# Designing a two-helix minibinder against Cmr5

The target is Cmr5, a bacterial protein of the type III-B CRISPR RAMP module; the sequence shown may be one domain of it.

Target sequence: MNLDRDRARVALQEITAMQDGELDKYVSYVKGLPATIMQNGLGQALATLLAASKGEKRDDHYRLYTQLEEWLCRVNRHSPYHGKNNLMRAITSGTEEDYILAQGEALAYLHWLKKFATAYLSGKGQQQGETS

The binder is a 72-residue minibinder, built as two helices joined by a glycine-rich loop.

Starting binder sequence: DDDDDDADDAKLIRQMIRNFIRQAYRLLRRFLRRAAAGGGDDTRASFARLIRLLANSFVRVVRFVRDYLDDR

Backbone model:
């Protein structure tokens, strides 16, 4: 099974799709998110992202939230939240076991997202993705 | 702001460990309730899965702490 390779592939696709301009704020947010999840849990970390976005879909906090929602709810077929439409709703209505699984999966995905954001969203890294 | 970075690191690590223990306790408590309510053979498989889940979660905590300290 190549789940970790799938995480890397999808994370790279997401990062290369963000090739517009400098996204230093996004890089800062994605670098800090794993620690926030580990301290406070996935649900609180995501709620904080949404609150910081203030409802603006172009905000990099909202972008990061949406990237996790796509991975956990739609792209990763092994996710306990696969098939859900709304990540926060899935978290608040699901079981504790599903929550711990989703938290681990978010951290595993964020490992790659952070690496690629750091590598490609400084001025040099934005030109590497062919498919995005 | 003398040695606030070291104190902040200690608080961060402590919070991560406490969060893991809290999640583990809640999950184990719920498992024990289901087992007491009449689990059956699913109980052994469910317990093994739970332990694997918690072990993997703990490894993620440890790896994160190492990476965090290495990045300082």
């Amino acid at each position: 099974m190549n789940l970790d390779r799938d995480r890397a592939r999808v994370a790279l696709q997401e990062i290369t799709a963000m090739q517009d301009g400098e996204l230093d704020k996004y890089v800062s947010y994605v670098k800090g998110l794993p620690a926030t999840i580990m301290q406070n849990g996935l649900g609180q970390a995501l709620a904080t992202l949404l609150a910081a976005s203030k409802g603006e879909k172009r905000d990099d906090h909202y972008r990061l939230y949406t990237q996790l929602e796509e991975w956990l709810c739609r792209v990763n077929r092994h996710s306990p939240y696969h098939g859900k439409n709304n990540l926060m709703r899935a978290i608040t209505s699901g079981t504790e076991e599903d929550y711990i699984l989703a938290q681990g999966e978010a951290l595993a995905y964020l490992h790659w997202l952070k690496k690629f954001a750091t590598a490609y969203l400084s001025g040099k890294g934005q030109q590497q993705g062919e498919t995005s | 702001d003398d040695d606030d970075d070291d104190a902040d690191d200690a608080k961060l690590i402590r919070q991560m460990i406490r969060n893991f223990i809290r999640q583990a306790y809640r999950l184990l408590r719920r498992f024990l309730r289901r087992a007491a309510a009449g689990g059956g053979d699913d109980t052994r498989a469910s317990f093994a899965r739970l332990i694997r889940l918690l072990a993997n979660s703990f490894v993620r905590v440890v790896r994160f702490v190492r990476d965090y300290l290495d990045d300082r």

## Two helical stretches on the target

The target's site is mostly helical. One stretch runs from Pro34 to Asn40 and offers Ala35, Met38 and Gln39. The other runs from Glu96 to Lys114, with acidic residues at one end, Ile100, Leu101 and Gly104 in the middle, and His111 and Lys114 at the far end. A binder here has to satisfy both greasy and charged surfaces.

The structures are computed and so are the outcomes: every statement about binding below is a prediction from models, not a measurement. Each mutant is compared with the parent, meaning the best design so far.

## Met38, Leu101 and Lys114

What happens when one residue on each binder helix changes together, p.Met16Ala on helix 1 and p.Asn56Phe on helix 2? The starting design has no reliably modelled placement on the target, so the old contacts of Met16 and Asn56 cannot be read. The double mutant is predicted to stabilize the complex by a large margin, and it becomes the parent. Now Ala16 sits against the target's Met38, while Phe56 lies on Leu101 and Gly104. A small residue on one helix and an aromatic one on the other plausibly suit these apolar surfaces, but the pair was made together, so the gain cannot be divided.

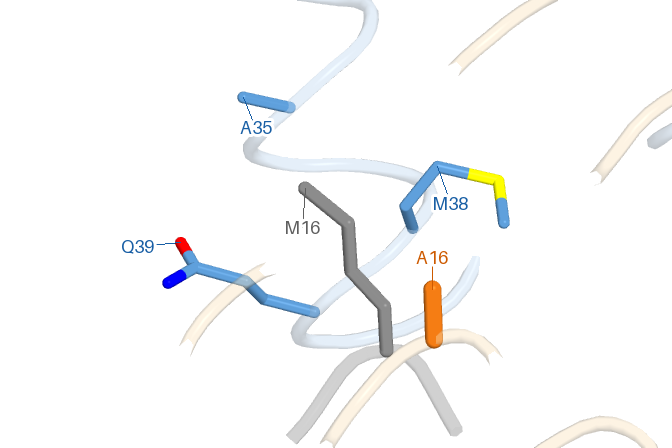
Binder change p.Met16Ala near target residues Ala35, Met38 and Gln39, with the old side chain in gray, the new one in orange and the target in blue. Only one of the repeated predictions is pictured each time, with dashes for its possible hydrogen bonds; the discussion ignores those that don't recur across predictions.

Does the far end of helix 2 need its acid? In the parent, the binder's Asp71 forms a salt bridge with the target's Lys114, and p.Asp71Gly removes that side chain. Computed binding goes down sharply, and the parent stays. The model no longer settles on a dependable placement, so there are no new contacts to read. Glycine has no charge to offer Lys114, which is a likely part of the loss.

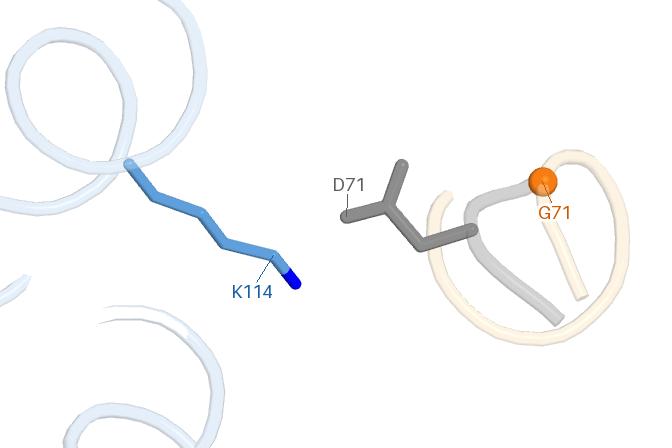
Binder change p.Asp71Gly near target residue Lys114.

Could a long, charged side chain do the job of the small one at position 16? The change is p.Ala16Lys, at the spot where the binder's alanine rests on the target's Met38. The predicted effect is strongly negative, so alanine is kept. Once again the mutant has no trustworthy placement. Lysine is both bulkier than alanine and charged, a poor match for a methionine surface.

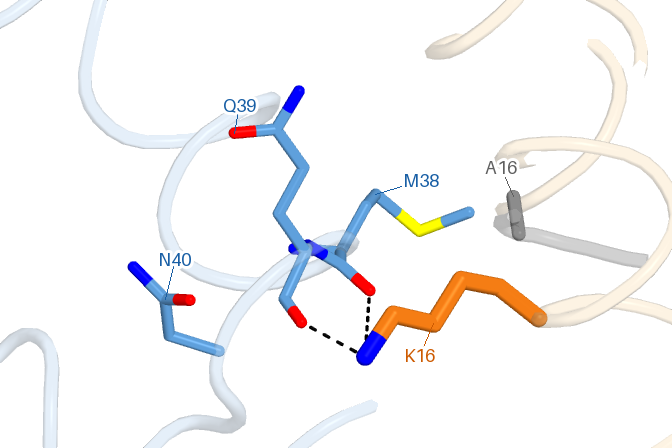
Binder change p.Ala16Lys near target residues Met38, Gln39 and Asn40.

What if the aromatic residue in helix 2 becomes a proline? Phe56 covers the target's Leu101 and Gly104 in the parent, and p.Phe56Pro replaces it. The mutant is predicted to destabilize the complex, and the parent is unchanged. Pro56 makes no lasting contact, and the whole binder shifts. Gln23 picks up a hydrogen bond to the target's Gln103, while Leu27 and Arg34 both reach Glu97, Arg34 through a salt bridge. In exchange, Phe64 leaves Pro34, Asp67 loses its hydrogen bond to His111, and Asp71 loses Lys114. Proline tends to disrupt helices, which may explain why the effect spreads so far.

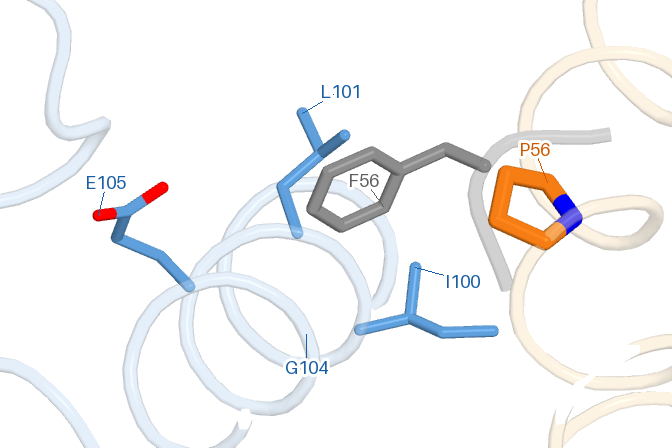
Binder change p.Phe56Pro near target residues Ile100, Leu101, Gly104 and Glu105.

## The Met38 backbone, His111 and Pro34

How do two polar positions respond when changed at once, p.Asn19Tyr on helix 1 and p.Asp67Ser on helix 2? In the parent, Asn19 hydrogen-bonds to the backbone of the target's Met38, and Asp67 hydrogen-bonds to His111. The modelled interaction gets much weaker, and neither change is carried forward. With no reliable placement for the mutant, its contacts are unknown. Tyrosine is far larger than asparagine and serine is shorter than aspartate, so either swap could upset a polar contact; this mutant cannot say which matters more.

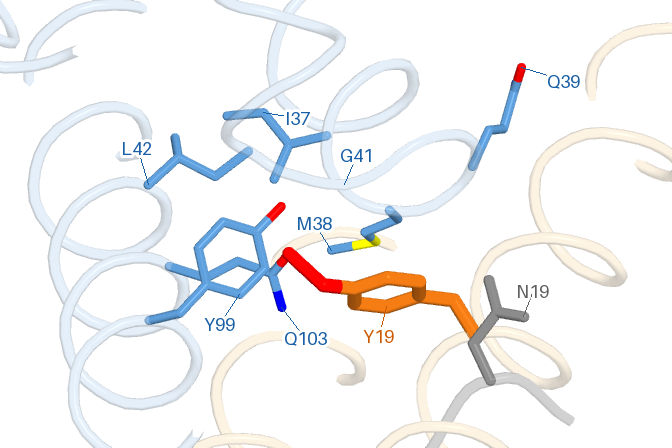
Binder change p.Asn19Tyr near target residues Ile37, Met38, Gln39, Gly41, Leu42, Tyr99 and Gln103.

Can polar side chains serve at both 15 and 56? This mutant combines p.Gln15His with p.Phe56Gln. The parent's Gln15 lies against the target's Gln39, and its Phe56 against Leu101 and Gly104. Together the changes are expected to reduce affinity by a wide margin, and the parent holds. No dependable placement remains. Glutamine lacks the aromatic surface that phenylalanine lays on Leu101, a reasonable suspect, although the histidine may share the blame.

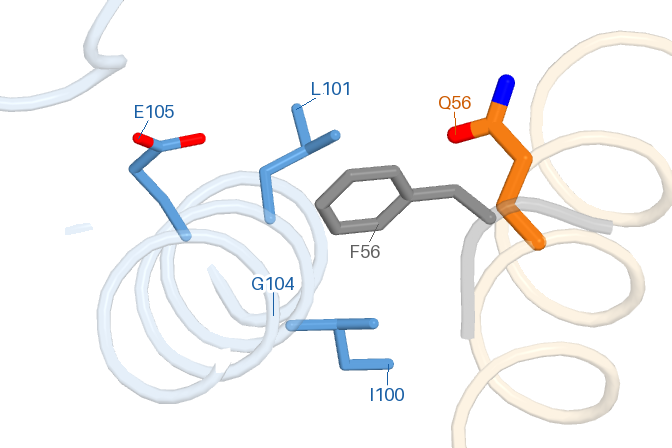
Binder change p.Phe56Gln near target residues Ile100, Leu101, Gly104 and Glu105.

Is any hydrophobic residue good enough at position 64? Phe64, on helix 2, touches Pro34, Ala35 and Met38 of the target, and p.Phe64Ile trims it to a branched aliphatic chain. Computed binding goes down, and phenylalanine stays. The binder moves, leaving Ile64 on Leu107 instead. Leu12 gains Met38, Leu27 gains Glu97 and Arg60 gains Glu105, while Phe56 lets go of Gly104 and Asp67 of His111. Isoleucine is smaller and not aromatic, so it probably cannot cover the same patch.

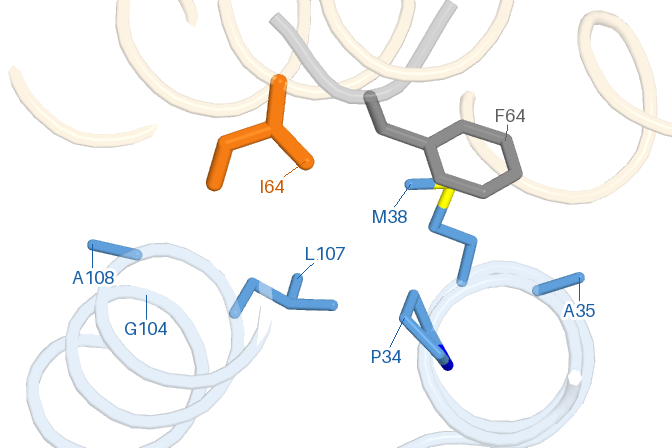
Binder change p.Phe64Ile near target residues Pro34, Ala35, Met38, Gly104, Leu107 and Ala108.

What does position 19 do when it is changed alone, to a greasy residue? The parent's Asn19 holds its hydrogen bond to the Met38 backbone, and p.Asn19Val puts a purely hydrophobic side chain there. The mutant is predicted to destabilize the complex, so the parent keeps its asparagine. Val19 only grazes the target's Met38 and Gln39. Its side chain cannot hydrogen-bond, which fits the weaker result.

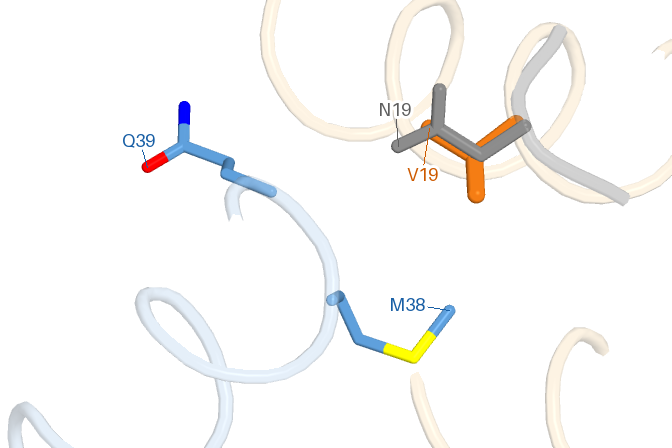
Binder change p.Asn19Val near target residues Met38 and Gln39.

## Glu96 and Gln39

How much depends on the positive charge at position 26? Arg26 on helix 1 forms a salt bridge with the target's Glu96, and p.Arg26Asn offers a short, neutral amide instead. The predicted effect is negative, and the parent remains as it was. Asn26 finds no stable partner on the target. The missing positive charge opposite a glutamate is the simplest explanation.

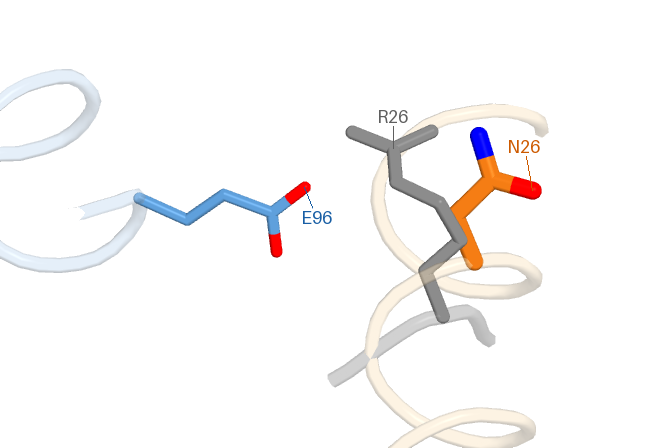
Binder change p.Arg26Asn near target residue Glu96.

Would a slightly smaller hydrophobic residue suit the start of helix 1? In the parent, Leu12 touches the target's Ala35 and Gln39, and p.Leu12Val shortens it. This change is expected to enhance affinity, and the mutant becomes the new parent. Val12 keeps Gln39 but gives up Ala35, so the contacts do not explain the gain. A smaller side chain may simply sit more comfortably here.

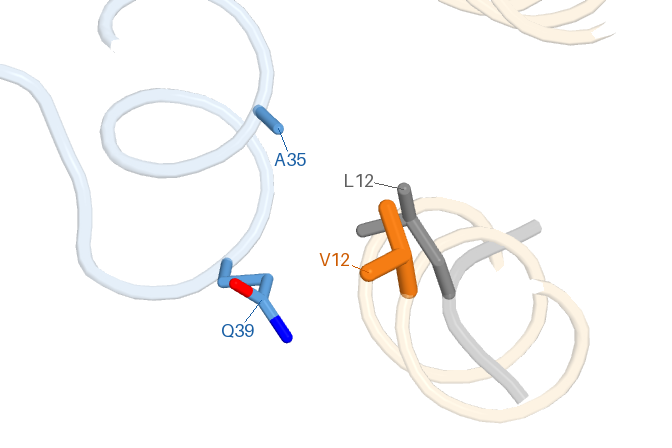
Binder change p.Leu12Val near target residues Ala35 and Gln39.

What if that valine turns polar while the arginine turns greasy? The mutant carries p.Val12Thr and p.Arg26Ile. Val12 rests on the target's Gln39, and Arg26 pairs with Glu96. Computed binding falls heavily, and both changes are dropped. The model gives no placement firm enough to interpret. Isoleucine cannot answer the charge of Glu96, but the threonine's share is unclear from this pair.

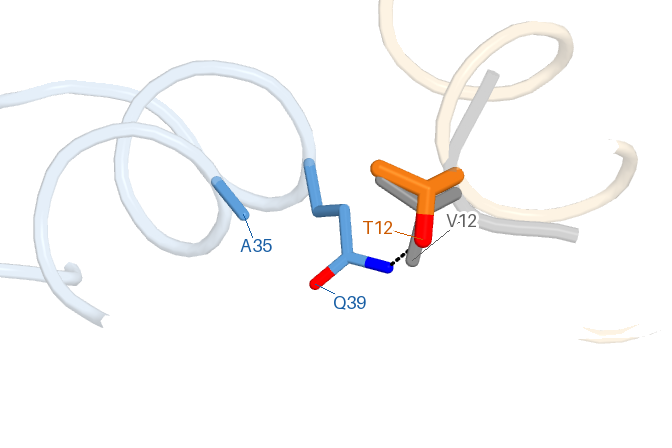
Binder change p.Val12Thr near target residues Ala35 and Gln39.

Is a hydrophobic residue at position 26 costly by itself? Here p.Arg26Val is the only change, again replacing the salt bridge to the target's Glu96. The modelled interaction gets far weaker, and the arginine stays. Val26 makes only slight contact with Glu96. Changing this position alone is therefore enough for a large predicted loss, consistent with the need for a positive charge.

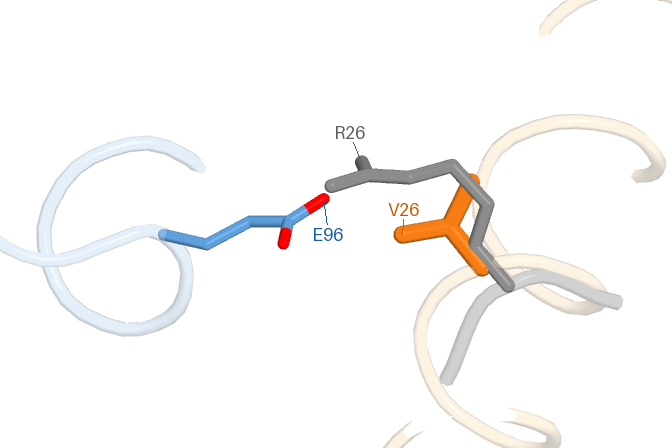
Binder change p.Arg26Val near target residue Glu96.

## Met38 and Ile100

Can helix 2 make better use of the target's Met38? Val61 already rests on it in the parent, and p.Val61Leu lengthens that side chain. The mutant is predicted to stabilize the complex, and it takes over as parent. Leu61 stays on Met38. Nearby, Gln15 gains a hydrogen bond to the side chain of Gln39, while Asn19 loses one to the Gln39 backbone. Leucine's extra hydrophobic surface probably suits methionine.

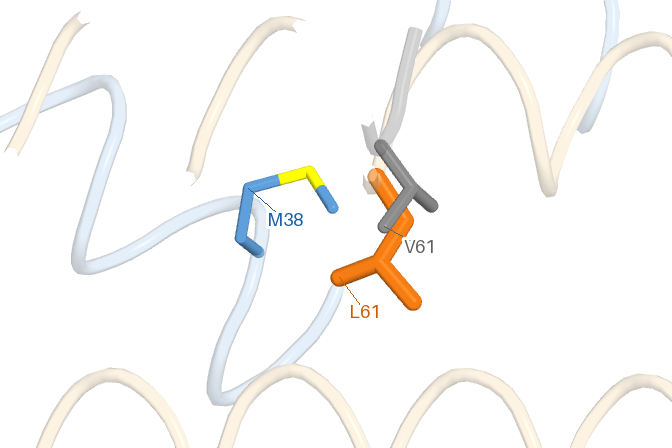
Binder change p.Val61Leu near target residue Met38.

Does the middle of helix 2 tolerate a polar residue? Leu53 lies against the target's Glu97 and Ile100, and p.Leu53Asn swaps it for an amide of similar size. Affinity is expected to drop, and the parent is retained. Asn53 now meets Leu101 instead. Elsewhere, Gln23 gains a hydrogen bond to Gln103 and Leu27 gains Glu97, but Phe56 loses both Ile100 and Leu101, and Gln15 loses its hydrogen bond to Gln39. A polar amide is a weaker match than leucine for this greasy surface.

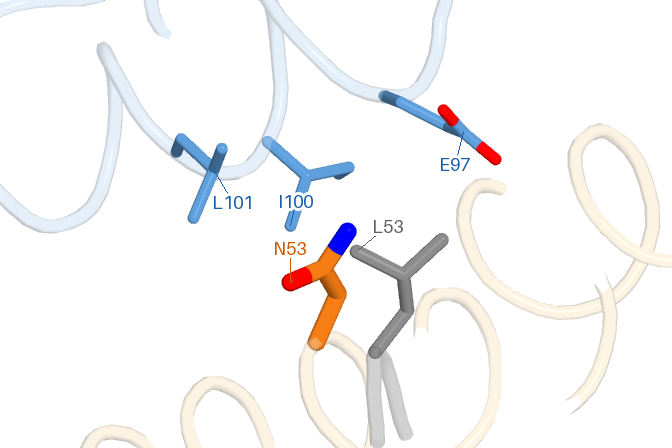
Binder change p.Leu53Asn near target residues Glu97, Ile100 and Leu101.

What do p.Gln15Leu and p.Gln23Lys do together on helix 1? In the parent, Gln15 hydrogen-bonds to the target's Gln39 and also lies against it, while Gln23 rests on Ile100. The predicted effect is negative, and neither change is kept. Leu15 still touches Gln39 without the hydrogen bond, Lys23 still touches Ile100, and Val12 loses its contact with Gln39. A charged lysine beside isoleucine or an oversized leucine could each contribute, and the pair cannot separate them.

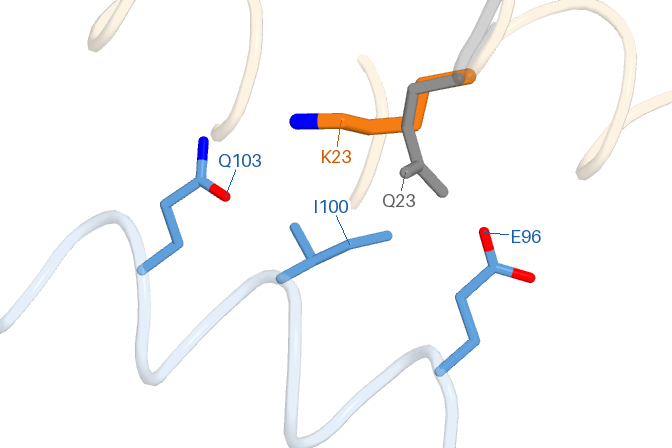
Binder change p.Gln23Lys near target residues Glu96, Ile100 and Gln103.

## From Gln39 across to Glu96

What if position 15 has no side chain at all? The parent's Gln15 both hydrogen-bonds to and lies against the target's Gln39, and p.Gln15Gly deletes everything beyond the backbone. Computed binding goes up, and this mutant becomes the parent. Gly15 has only faint contact with Met38 and Gln39. The contacts alone would suggest a loss, so they do not account for the gain; relief from crowding is one possibility.

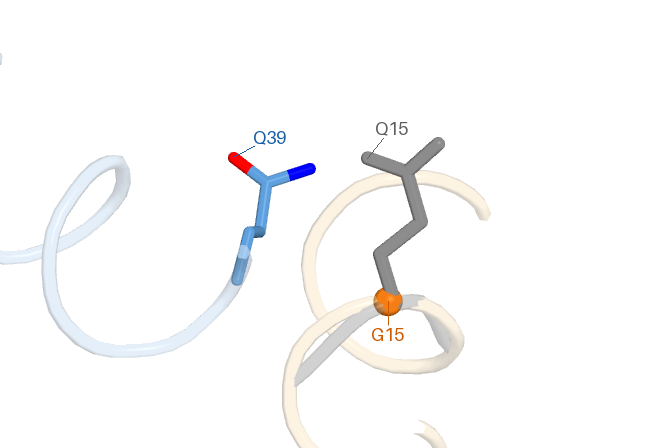
Binder change p.Gln15Gly near target residue Gln39.

If leucine suits position 61, does a bulky aromatic suit it too? Leu61 sits on the target's Met38, and p.Leu61Phe enlarges it. The mutant is predicted to destabilize the complex, and leucine remains. Phe61 still rests on Met38, but Leu53 loses its contact with Ile100. The larger ring may push its surroundings slightly out of place.

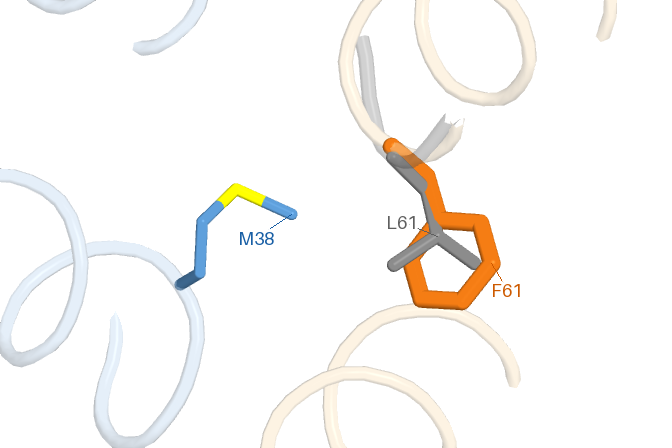
Binder change p.Leu61Phe near target residue Met38.

Can glutamine stand in for asparagine at position 19, given that both carry an amide? Asn19 hydrogen-bonds to the Met38 backbone and lies against Gln39 of the target. The change is p.Asn19Gln. The modelled interaction gets weaker, so the parent stands. Gln19 touches Gln39 and Asn40, but the hydrogen bond is gone. The same chemical group on a longer chain apparently does not reach the same partner.

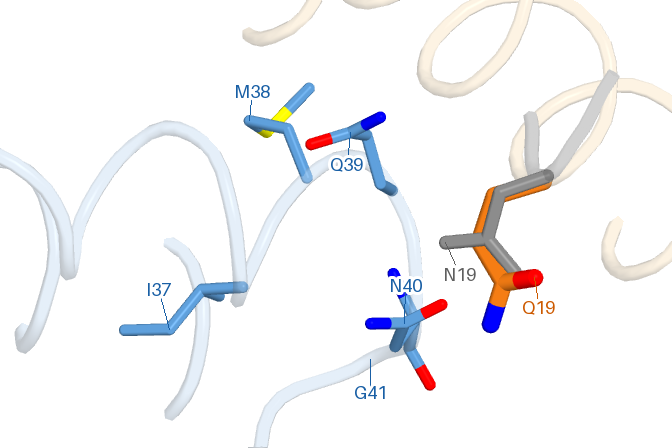
Binder change p.Asn19Gln near target residues Ile37, Met38, Gln39, Asn40 and Gly41.

Is the second arginine facing Glu96 as important as the first? Arg30, one helical turn beyond Arg26, also forms a salt bridge with that glutamate, and p.Arg30Ala removes it. Predicted binding is essentially unchanged, and the parent is kept. Ala30 lies only loosely near Glu96 and Glu97. Asn19 gains Asn40, Gln23 gains a hydrogen bond to Gln103 and Arg26 gains packing on Glu96, while Leu53 loses Ile100. Arg26 probably still answers the glutamate's charge.

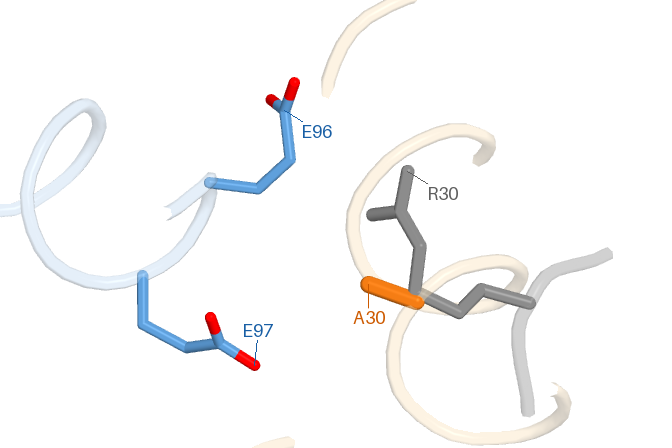
Binder change p.Arg30Ala near target residues Glu96 and Glu97.

## The assembled interface

The best design overall is the parent from that comparison. It carries p.Leu12Val, p.Gln15Gly, p.Met16Ala, p.Asn56Phe and p.Val61Leu, and it is predicted to bind far better than the starting design.

Final binder sequence: DDDDDDADDAKVIRGAIRNFIRQAYRLLRRFLRRAAAGGGDDTRASFARLIRLLAFSFVRLVRFVRDYLDDR

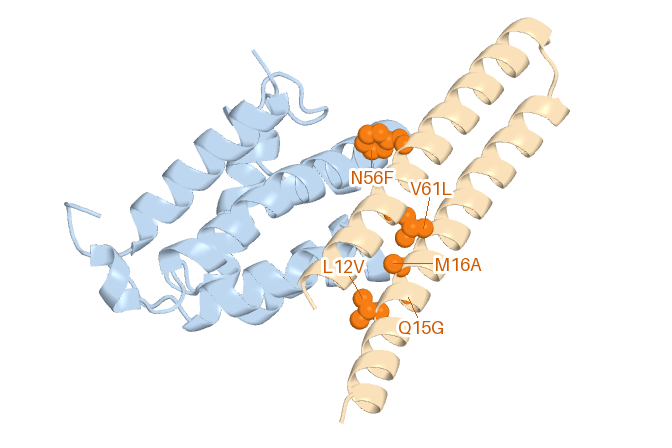
The whole final complex, with the target in pale blue, the binder in pale orange and the side chains that differ from the start as orange spheres.

## What this target wants from a binder

Around the target's Met38, the predictions favor a close, mostly greasy fit. Position 16 does well with alanine and badly with lysine. Position 61 favors leucine over both the smaller valine and the larger phenylalanine, and position 64 favors phenylalanine over isoleucine. Near Gln39, valine beats leucine at position 12 and glycine beats glutamine at 15, though the contacts explain neither.

Position 19 wants asparagine, whose side chain hydrogen-bonds to the Met38 backbone. Valine and glutamine each lose that bond and are predicted to bind less well.

Along Ile100, Leu101 and Gly104, helix 2 should present leucine at 53 and phenylalanine at 56. Asparagine at 53 and proline at 56 both weaken the prediction; glutamine at 56 fared badly too, but only alongside another change.

Charge matters at the edges. Arginine at 26 should face Glu96, since both asparagine and valine cost predicted binding there, while arginine at 30 looks dispensable. An acid at 71 should face Lys114. Arg49 pairs with Glu97 in the final model but was never varied, and Arg60 sits close to the target's Arg7, a like-charge contact that also remains untested.

The things to avoid are a lysine against Met38, a proline within helix 2, and neutral side chains where the target presents Glu96 to position 26 or Lys114 to position 71.